Designing an antibody Fv against SsrA-binding protein

The target is SsrA-binding protein from Mesoplasma florum.

Target sequence: MGEHVIALNKKAKFNYEILETWEAGIELYGPEIKSIRNHEANIAEAFILIRKKEAFLINANIKKYDYANFVKGIDPLRTRKLLLHKKEINKILKRVMLEKLTIVPLRLYLKGNYAKLEIGLGRGKKIHDKRETIKKRDIERKEMRKYKY

Starting heavy and light chains, each numbered sequentially: VH: DVQLQESGPSLVKPSQTLSLTCSVTGDSITSRAWSWIRKFPGNRLEYMGYVFNKDNKYYNPSLKSRISITRDTSKNQYYLDLNSVTTEDTATYYCANYSGDYWGQGTLVTVSA VL: DIVLTQSPATLSVTPGNSVSLSCRASQSVILLLHWYQQKSHESPRLLIKAASQRMSGIPSRFSGSGSGTDFTLSINSVETEDFGMYFCQQALESPRTFGGGTKLEIK

The predicted pose of the binder on its target:
Amino acid sequence: MGEHVIALNKKAKFNYEILETWEAGIELYGPEIKSIRNHEANIAEAFILIRKKEAFLINANIKKYDYANFVKGIDPLRTRKLLLHKKEINKILKRVMLEKLTIVPLRLYLKGNYAKLEIGLGRGKKIHDKRETIKKRDIERKEMRKYKY
Amino acid sequence: DVQLQESGPSLVKPSQTLSLTCSVTGDSITSRAWSWIRKFPGNRLEYMGYVFNKDNKYYNPSLKSRISITRDTSKNQYYLDLNSVTTEDTATYYCANYSGDYWGQGTLVTVSA
Amino acid sequence: DIVLTQSPATLSVTPGNSVSLSCRASQSVILLLHWYQQKSHESPRLLIKAASQRMSGIPSRFSGSGSGTDFTLSINSVETEDFGMYFCQQALESPRTFGGGTKLEIK
């Protein structure tokens, strides 16, 4: 069975250079996997926090798949625990601290019967891209003035 | 860039329904969850709820059966309906995206006979 | 509901000095505590998300710290445009809740 992509964080690669990735499991309530299979999930505003060597997925929207009389009041945007090996969490924390990187969710997908999240370590692009754009414009304007009649 | 603008009446009588519209520009209403928040006199803020789509919403239990948040994708708008209002519903009402990056300017709604 | 208690209620400061605002949660919110600024006649502005992550466009004099139940917003060298209300918000449990606010005013 191949991977079946359910949702993308489209802005992640616009904002970050992705340096390393991992596959995480997601701790779900039983009905949530059905919503994911139906593409009723969104990670566009999602982000990841790590505390006390546990990783959490924040602002991931998974529609409550509500057969009548099942769980009521579940918030589709509830915080969910990510399933990673402790060695992976330790590596991520070390790199975030030493290299000043950000951990970002990239894509939500199905791998067989399981929902998985690809997460990445990213280096911010916006400051670098802005400086390079400004420098290019300044150089071009100076050269144009120099040779203008 | 994303902009939100609230519109609706500034005065509502007790027992009536308060209805507000949030117009969104610079982003599709379908791309994220959208919230209503209100600020009471005395600077107390209350999160009212959000809508992502018809089947994907959350309402503050304190508002329970009185609140409805809906959207219209063709107009790129979402709405607040708050039933059976009392003077205690007097507040400034804000629309915002769920993450809180973008807020409308707010609209004061007074509930008074 | 998770109750957030902000202290002090009012903080008077001379521009150029530094201040710290406190937010205490009735139970752990992990790191899911956000800080908003609201000036007179304006909508709230998100300053810090998730305890310490400063939003784009927010001056570096603003910083957040803490975890669990105790959180702090620090403003290093307060400027005149910083006066106004500051609210914390927890986003761990639904419904999200806000603190009662701290008013930052000129001394």

Every structure here, and every verdict on whether binding improves, worsens or holds, comes from computation rather than measurement.

1. What happens on changing light glutamine 53 to glutamate and light leucine 92 to phenylalanine? Gln53 grazes target Leu49, and Leu92 rests against target Thr79. Prediction: The pair is strongly beneficial, and this design becomes the incumbent. Glu53 has no stable partner, while Phe92 keeps the Thr79 packing and adds a backbone hydrogen bond to it. Light Ser67 gains a hydrogen bond to target Arg51, although heavy Asn97 and Ser99 lose theirs to target Glu45. This design alone cannot apportion the credit.

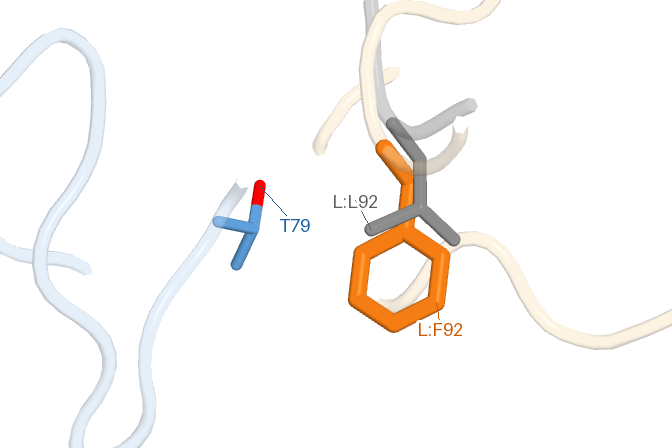
Light leucine 92 (gray) to phenylalanine (orange), beside target Thr79 (blue). These views use one predicted model apiece and draw its polar contacts as dashes; only those that persist from model to model count as bonds in the text.

2. What if heavy tyrosine 98, which lies against target Asn59 and Leu77, becomes phenylalanine? Prediction: The substitution is strongly deleterious. The complex cannot be placed reliably, so contacts offer no explanation. Only a hydroxyl is removed, which suggests that the ring's polar tip matters.

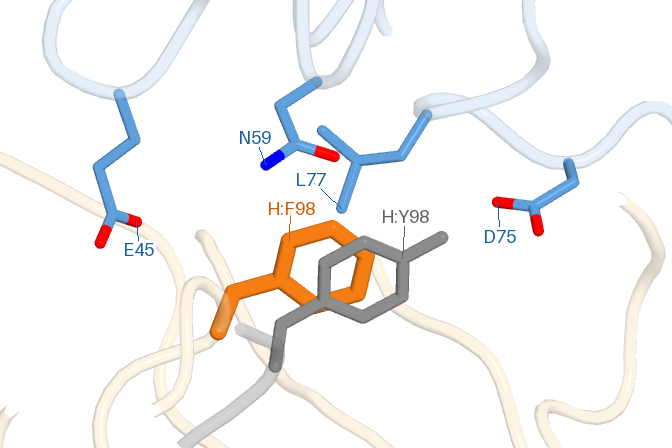
Heavy tyrosine 98 to phenylalanine, with target Glu45, Asn59, Asp75 and Leu77.

3. How does returning light phenylalanine 92 to leucine fare? Phe92 has both packing and a backbone hydrogen bond with target Thr79. Prediction: The reversal is strongly deleterious, so Phe92 stays. Leucine still touches Thr79 but loses the bond. This isolates a contribution from Phe92, whose ring may hold the backbone in position for bonding.

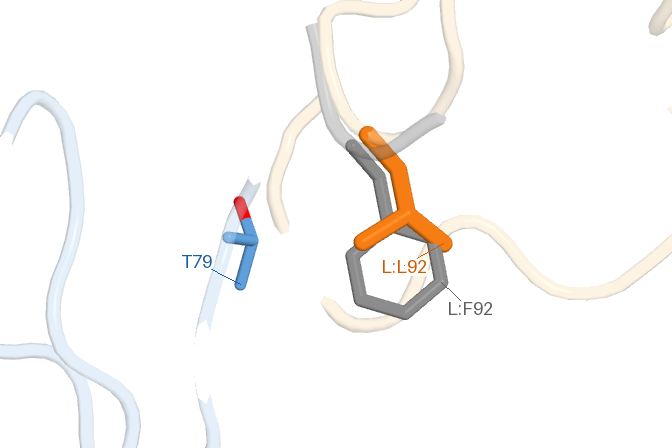
Light phenylalanine 92 to leucine, next to target Thr79.

4. Heavy Phe52 sits against target Asn42 and Asn61. What follows from changing this phenylalanine to isoleucine? Prediction: The effect is deleterious. Ile52 meets target Leu77 instead, the binder shifts, and heavy Arg32 loses its salt bridge to target Glu45. A flat ring may suit the two amides better than a branched side chain does.

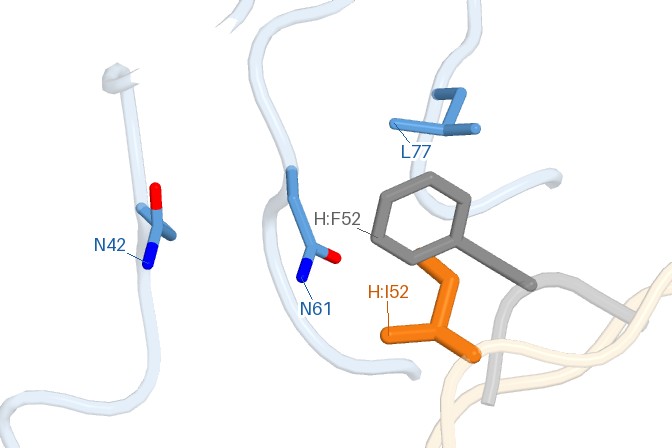
Heavy phenylalanine 52 to isoleucine, with target Asn42, Asn61 and Leu77.

5. What about heavy tyrosine 58 to glycine, together with light glutamate 53 to glutamine? Tyr58 leans on target Asp75, while Glu53 has no lasting contact. Prediction: Together they are strongly deleterious, and no dependable binding arrangement emerges. Glycine removes the side chain facing Asp75 and may loosen the backbone, but either substitution could contribute.

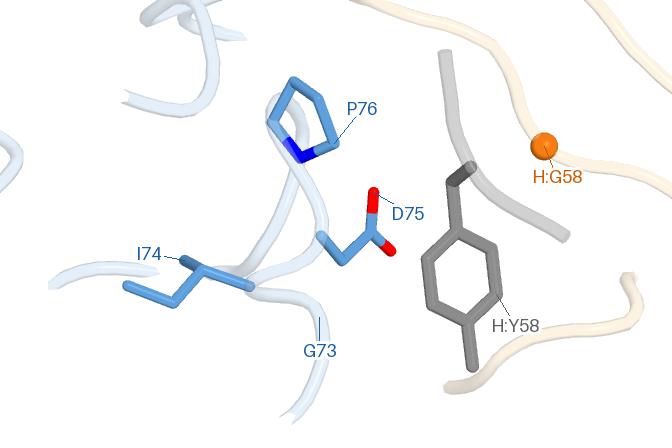
Heavy tyrosine 58 to glycine, near target Gly73 through Pro76.

6. How does heavy tyrosine 58 to serine fare by itself, at the same contact with target Asp75? Prediction: It is strongly deleterious. Ser58 hardly reaches Asp75, light Ser94 loses its hydrogen bond to that residue, and light Phe92 loses its backbone bond to target Thr79. Serine may be too short to support this region.

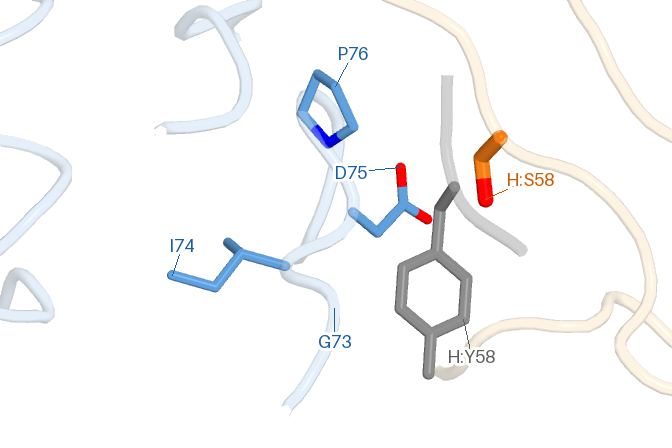
Heavy tyrosine 58 to serine, near target Gly73 through Pro76.

7. What comes of light isoleucine 30 to tryptophan plus light lysine 49 to glutamine? Ile30 contacts target Phe56, and Lys49, in the framework, contacts target Phe47. Prediction: The combination is strongly deleterious. Trp30 spreads across target Leu49, Arg51 and Phe56, while Gln49 still meets Phe47. However, light Leu32 leaves target Leu49, and heavy Tyr50 loses its hydrogen bond to the target Leu77 backbone. The bulky indole may displace its neighbors, though neither substitution is tested alone.

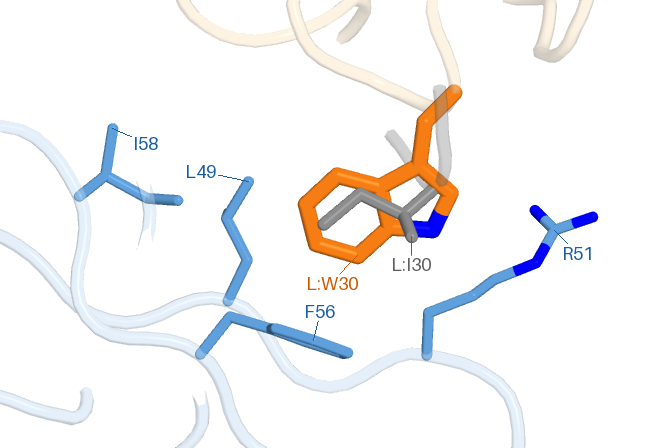
Light isoleucine 30 to tryptophan, with target Leu49, Arg51, Phe56 and Ile58.

8. What is the effect of heavy phenylalanine 52 to tyrosine with light isoleucine 30 to leucine? Phe52 touches target Asn42 and Asn61, and Ile30 touches target Phe56. Prediction: Though chemically conservative, the pair is strongly deleterious. The modelled complex is too uncertain to show whether the added hydroxyl, the altered branching or both are responsible.

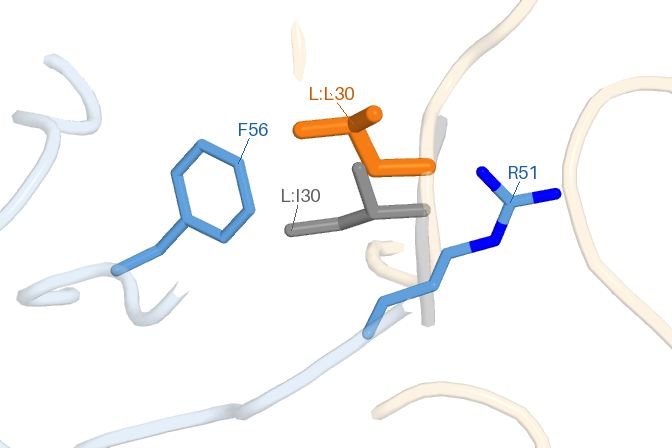
Light isoleucine 30 to leucine, beside target Arg51 and Phe56.

9. Light Leu32 nestles among target Phe47, Leu49 and Ile58. What if this leucine becomes phenylalanine? Prediction: The result is strongly deleterious, with no trustworthy placement of the binder. These strand residues form a hydrophobic patch that plausibly accommodates leucine but has little room for a rigid ring.

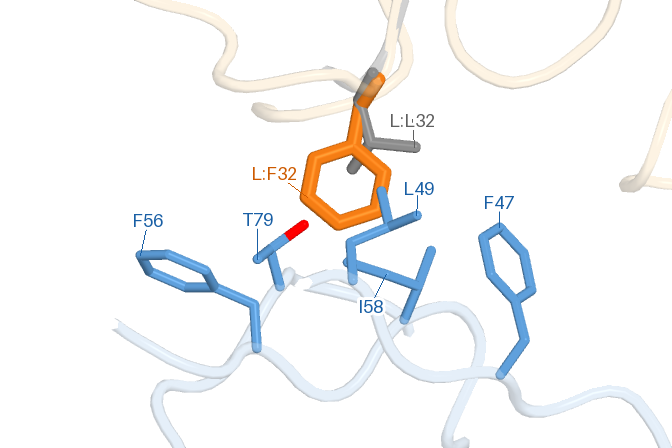
Light leucine 32 to phenylalanine, overlaid on the earlier design's pose, with target Phe47, Leu49, Phe56, Ile58 and Thr79.

10. What does light serine 28 to leucine do? Ser28 only brushes target Arg51. Prediction: This substitution is strongly deleterious. Leu28 makes no persistent contact with the target, and the contacts do not explain so large a loss.

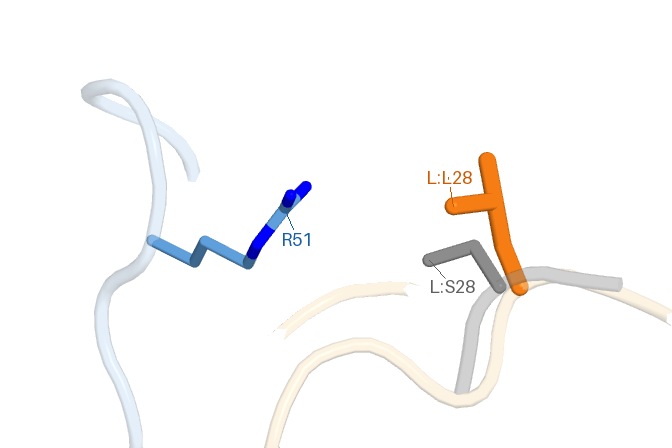
Light serine 28 to leucine, near target Arg51.

11. Heavy Asn56 hydrogen-bonds to target Asn61 and rests on target Pro76. What happens when this asparagine becomes glutamine? Prediction: Lengthening it is deleterious. Gln56 keeps the bond, adds another to the target Glu40 backbone, and packs against target Asn61 and Lys63 instead of Pro76. Heavy Asp55 now lies near Glu40, so repulsion between the two acids may outweigh the extra bond.

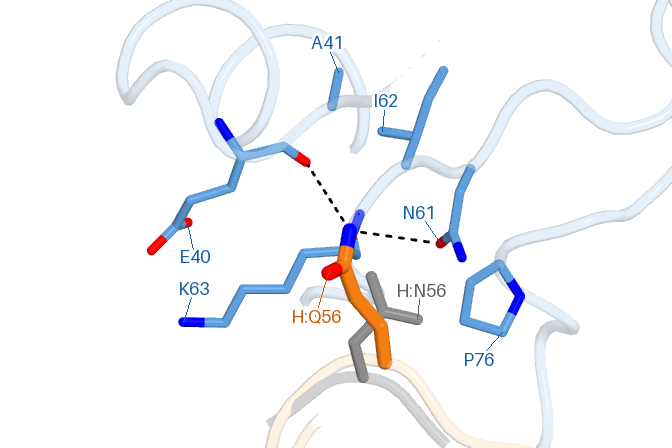
Heavy asparagine 56 to glutamine, with target Glu40, Asn61, Lys63 and Pro76.

12. How does heavy lysine 57 to asparagine fare? Lys57 makes only glancing contact with target Lys64 and Pro76. Prediction: It is beneficial and gives a new incumbent. Asn57 forms a backbone hydrogen bond with Lys64, and heavy Asn56 settles against target Lys63, although heavy Asp55 loses its salt bridge there. The new bond may account for the gain, perhaps helped by removing a positive charge near two target lysines.

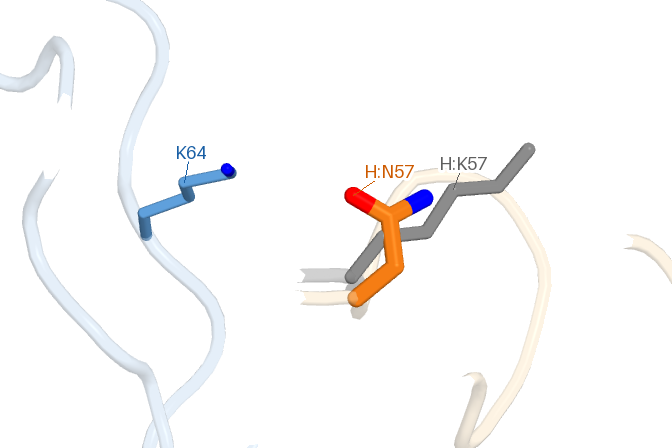
Heavy lysine 57 to asparagine, beside target Lys64.

13. What if light serine 28, still just skimming target Arg51, becomes isoleucine? Prediction: The substitution is neutral, so the incumbent keeps serine. Ile28 also scarcely meets Arg51, while the binder shifts and light Ser67 stops packing against that arginine. Given the result with leucine in an earlier incumbent, hydrophobicity alone does not seem to explain this position.

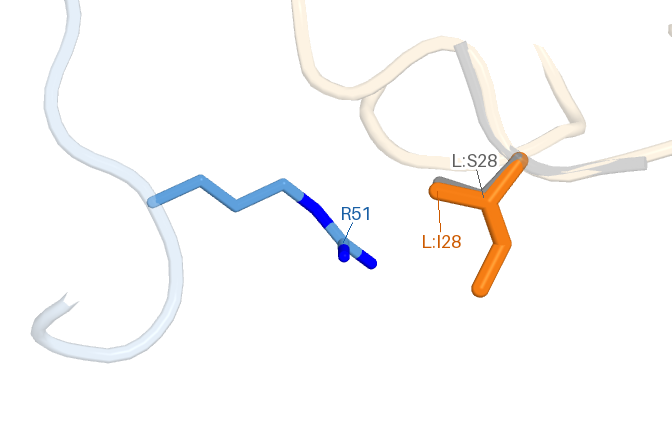
Light serine 28 to isoleucine, near target Arg51.

14. What results from heavy tyrosine 58 to asparagine? Tyr58 still lies against target Asp75. Prediction: The change is beneficial and is carried forward. Asn58 preserves that packing, and light Leu31 regains contact with target Leu49, while light Ser94 loses its hydrogen bond to Asp75. Serine at heavy 58, tried in an earlier incumbent, gives up both the packing and that bond, so reaching Asp75 seems to matter more than having a ring.

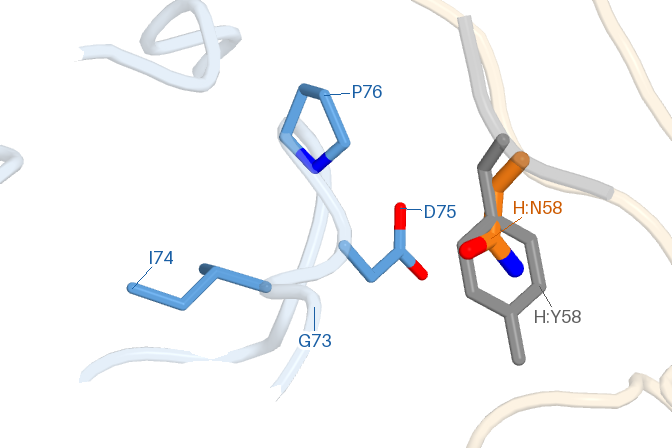
Heavy tyrosine 58 to asparagine, near target Gly73 through Pro76.

Design 14 is the best overall. Its light Glu53 and Phe92 and heavy Asn57 and Asn58 are together predicted to be strongly beneficial relative to the start, with a confidently modelled interface.

Final sequences: VH: DVQLQESGPSLVKPSQTLSLTCSVTGDSITSRAWSWIRKFPGNRLEYMGYVFNKDNNNYNPSLKSRISITRDTSKNQYYLDLNSVTTEDTATYYCANYSGDYWGQGTLVTVSA VL: DIVLTQSPATLSVTPGNSVSLSCRASQSVILLLHWYQQKSHESPRLLIKAASERMSGIPSRFSGSGSGTDFTLSINSVETEDFGMYFCQQAFESPRTFGGGTKLEIK

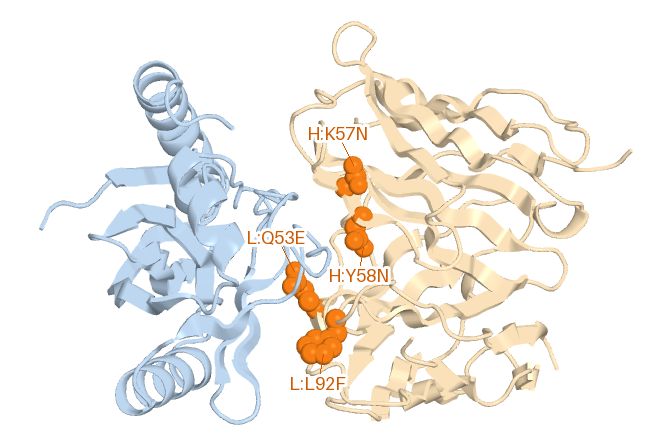
The whole final complex, with the target pale blue, the binder pale orange and side chains that differ from the start as orange spheres.

What does this target want from a binder? On the light chain, the predictions favor phenylalanine at 92 against target Thr79, and moderately sized aliphatic residues on the hydrophobic strands: Leu32 on target Phe47, Leu49 and Ile58, and probably Ile30 on target Phe56. The separate value of light Glu53 is unresolved.

On the heavy chain, they favor Tyr98 with its hydroxyl, Phe52 against target Asn42 and Asn61, and asparagines at 56, 57 and 58 facing target Asn61, Lys64 and Asp75, respectively. The final model also has heavy Arg32 paired with target Glu45 and heavy Tyr50 bonded to target Asp75 and Leu77, though neither binder position is varied.

The predictions argue against extra bulk at light 32, leucine at light 28 or 92, very short side chains at heavy 58, and lengthening heavy 56 to glutamine. Added contacts alone are a poor guide, since they can come at the expense of existing ones or bring like charges together.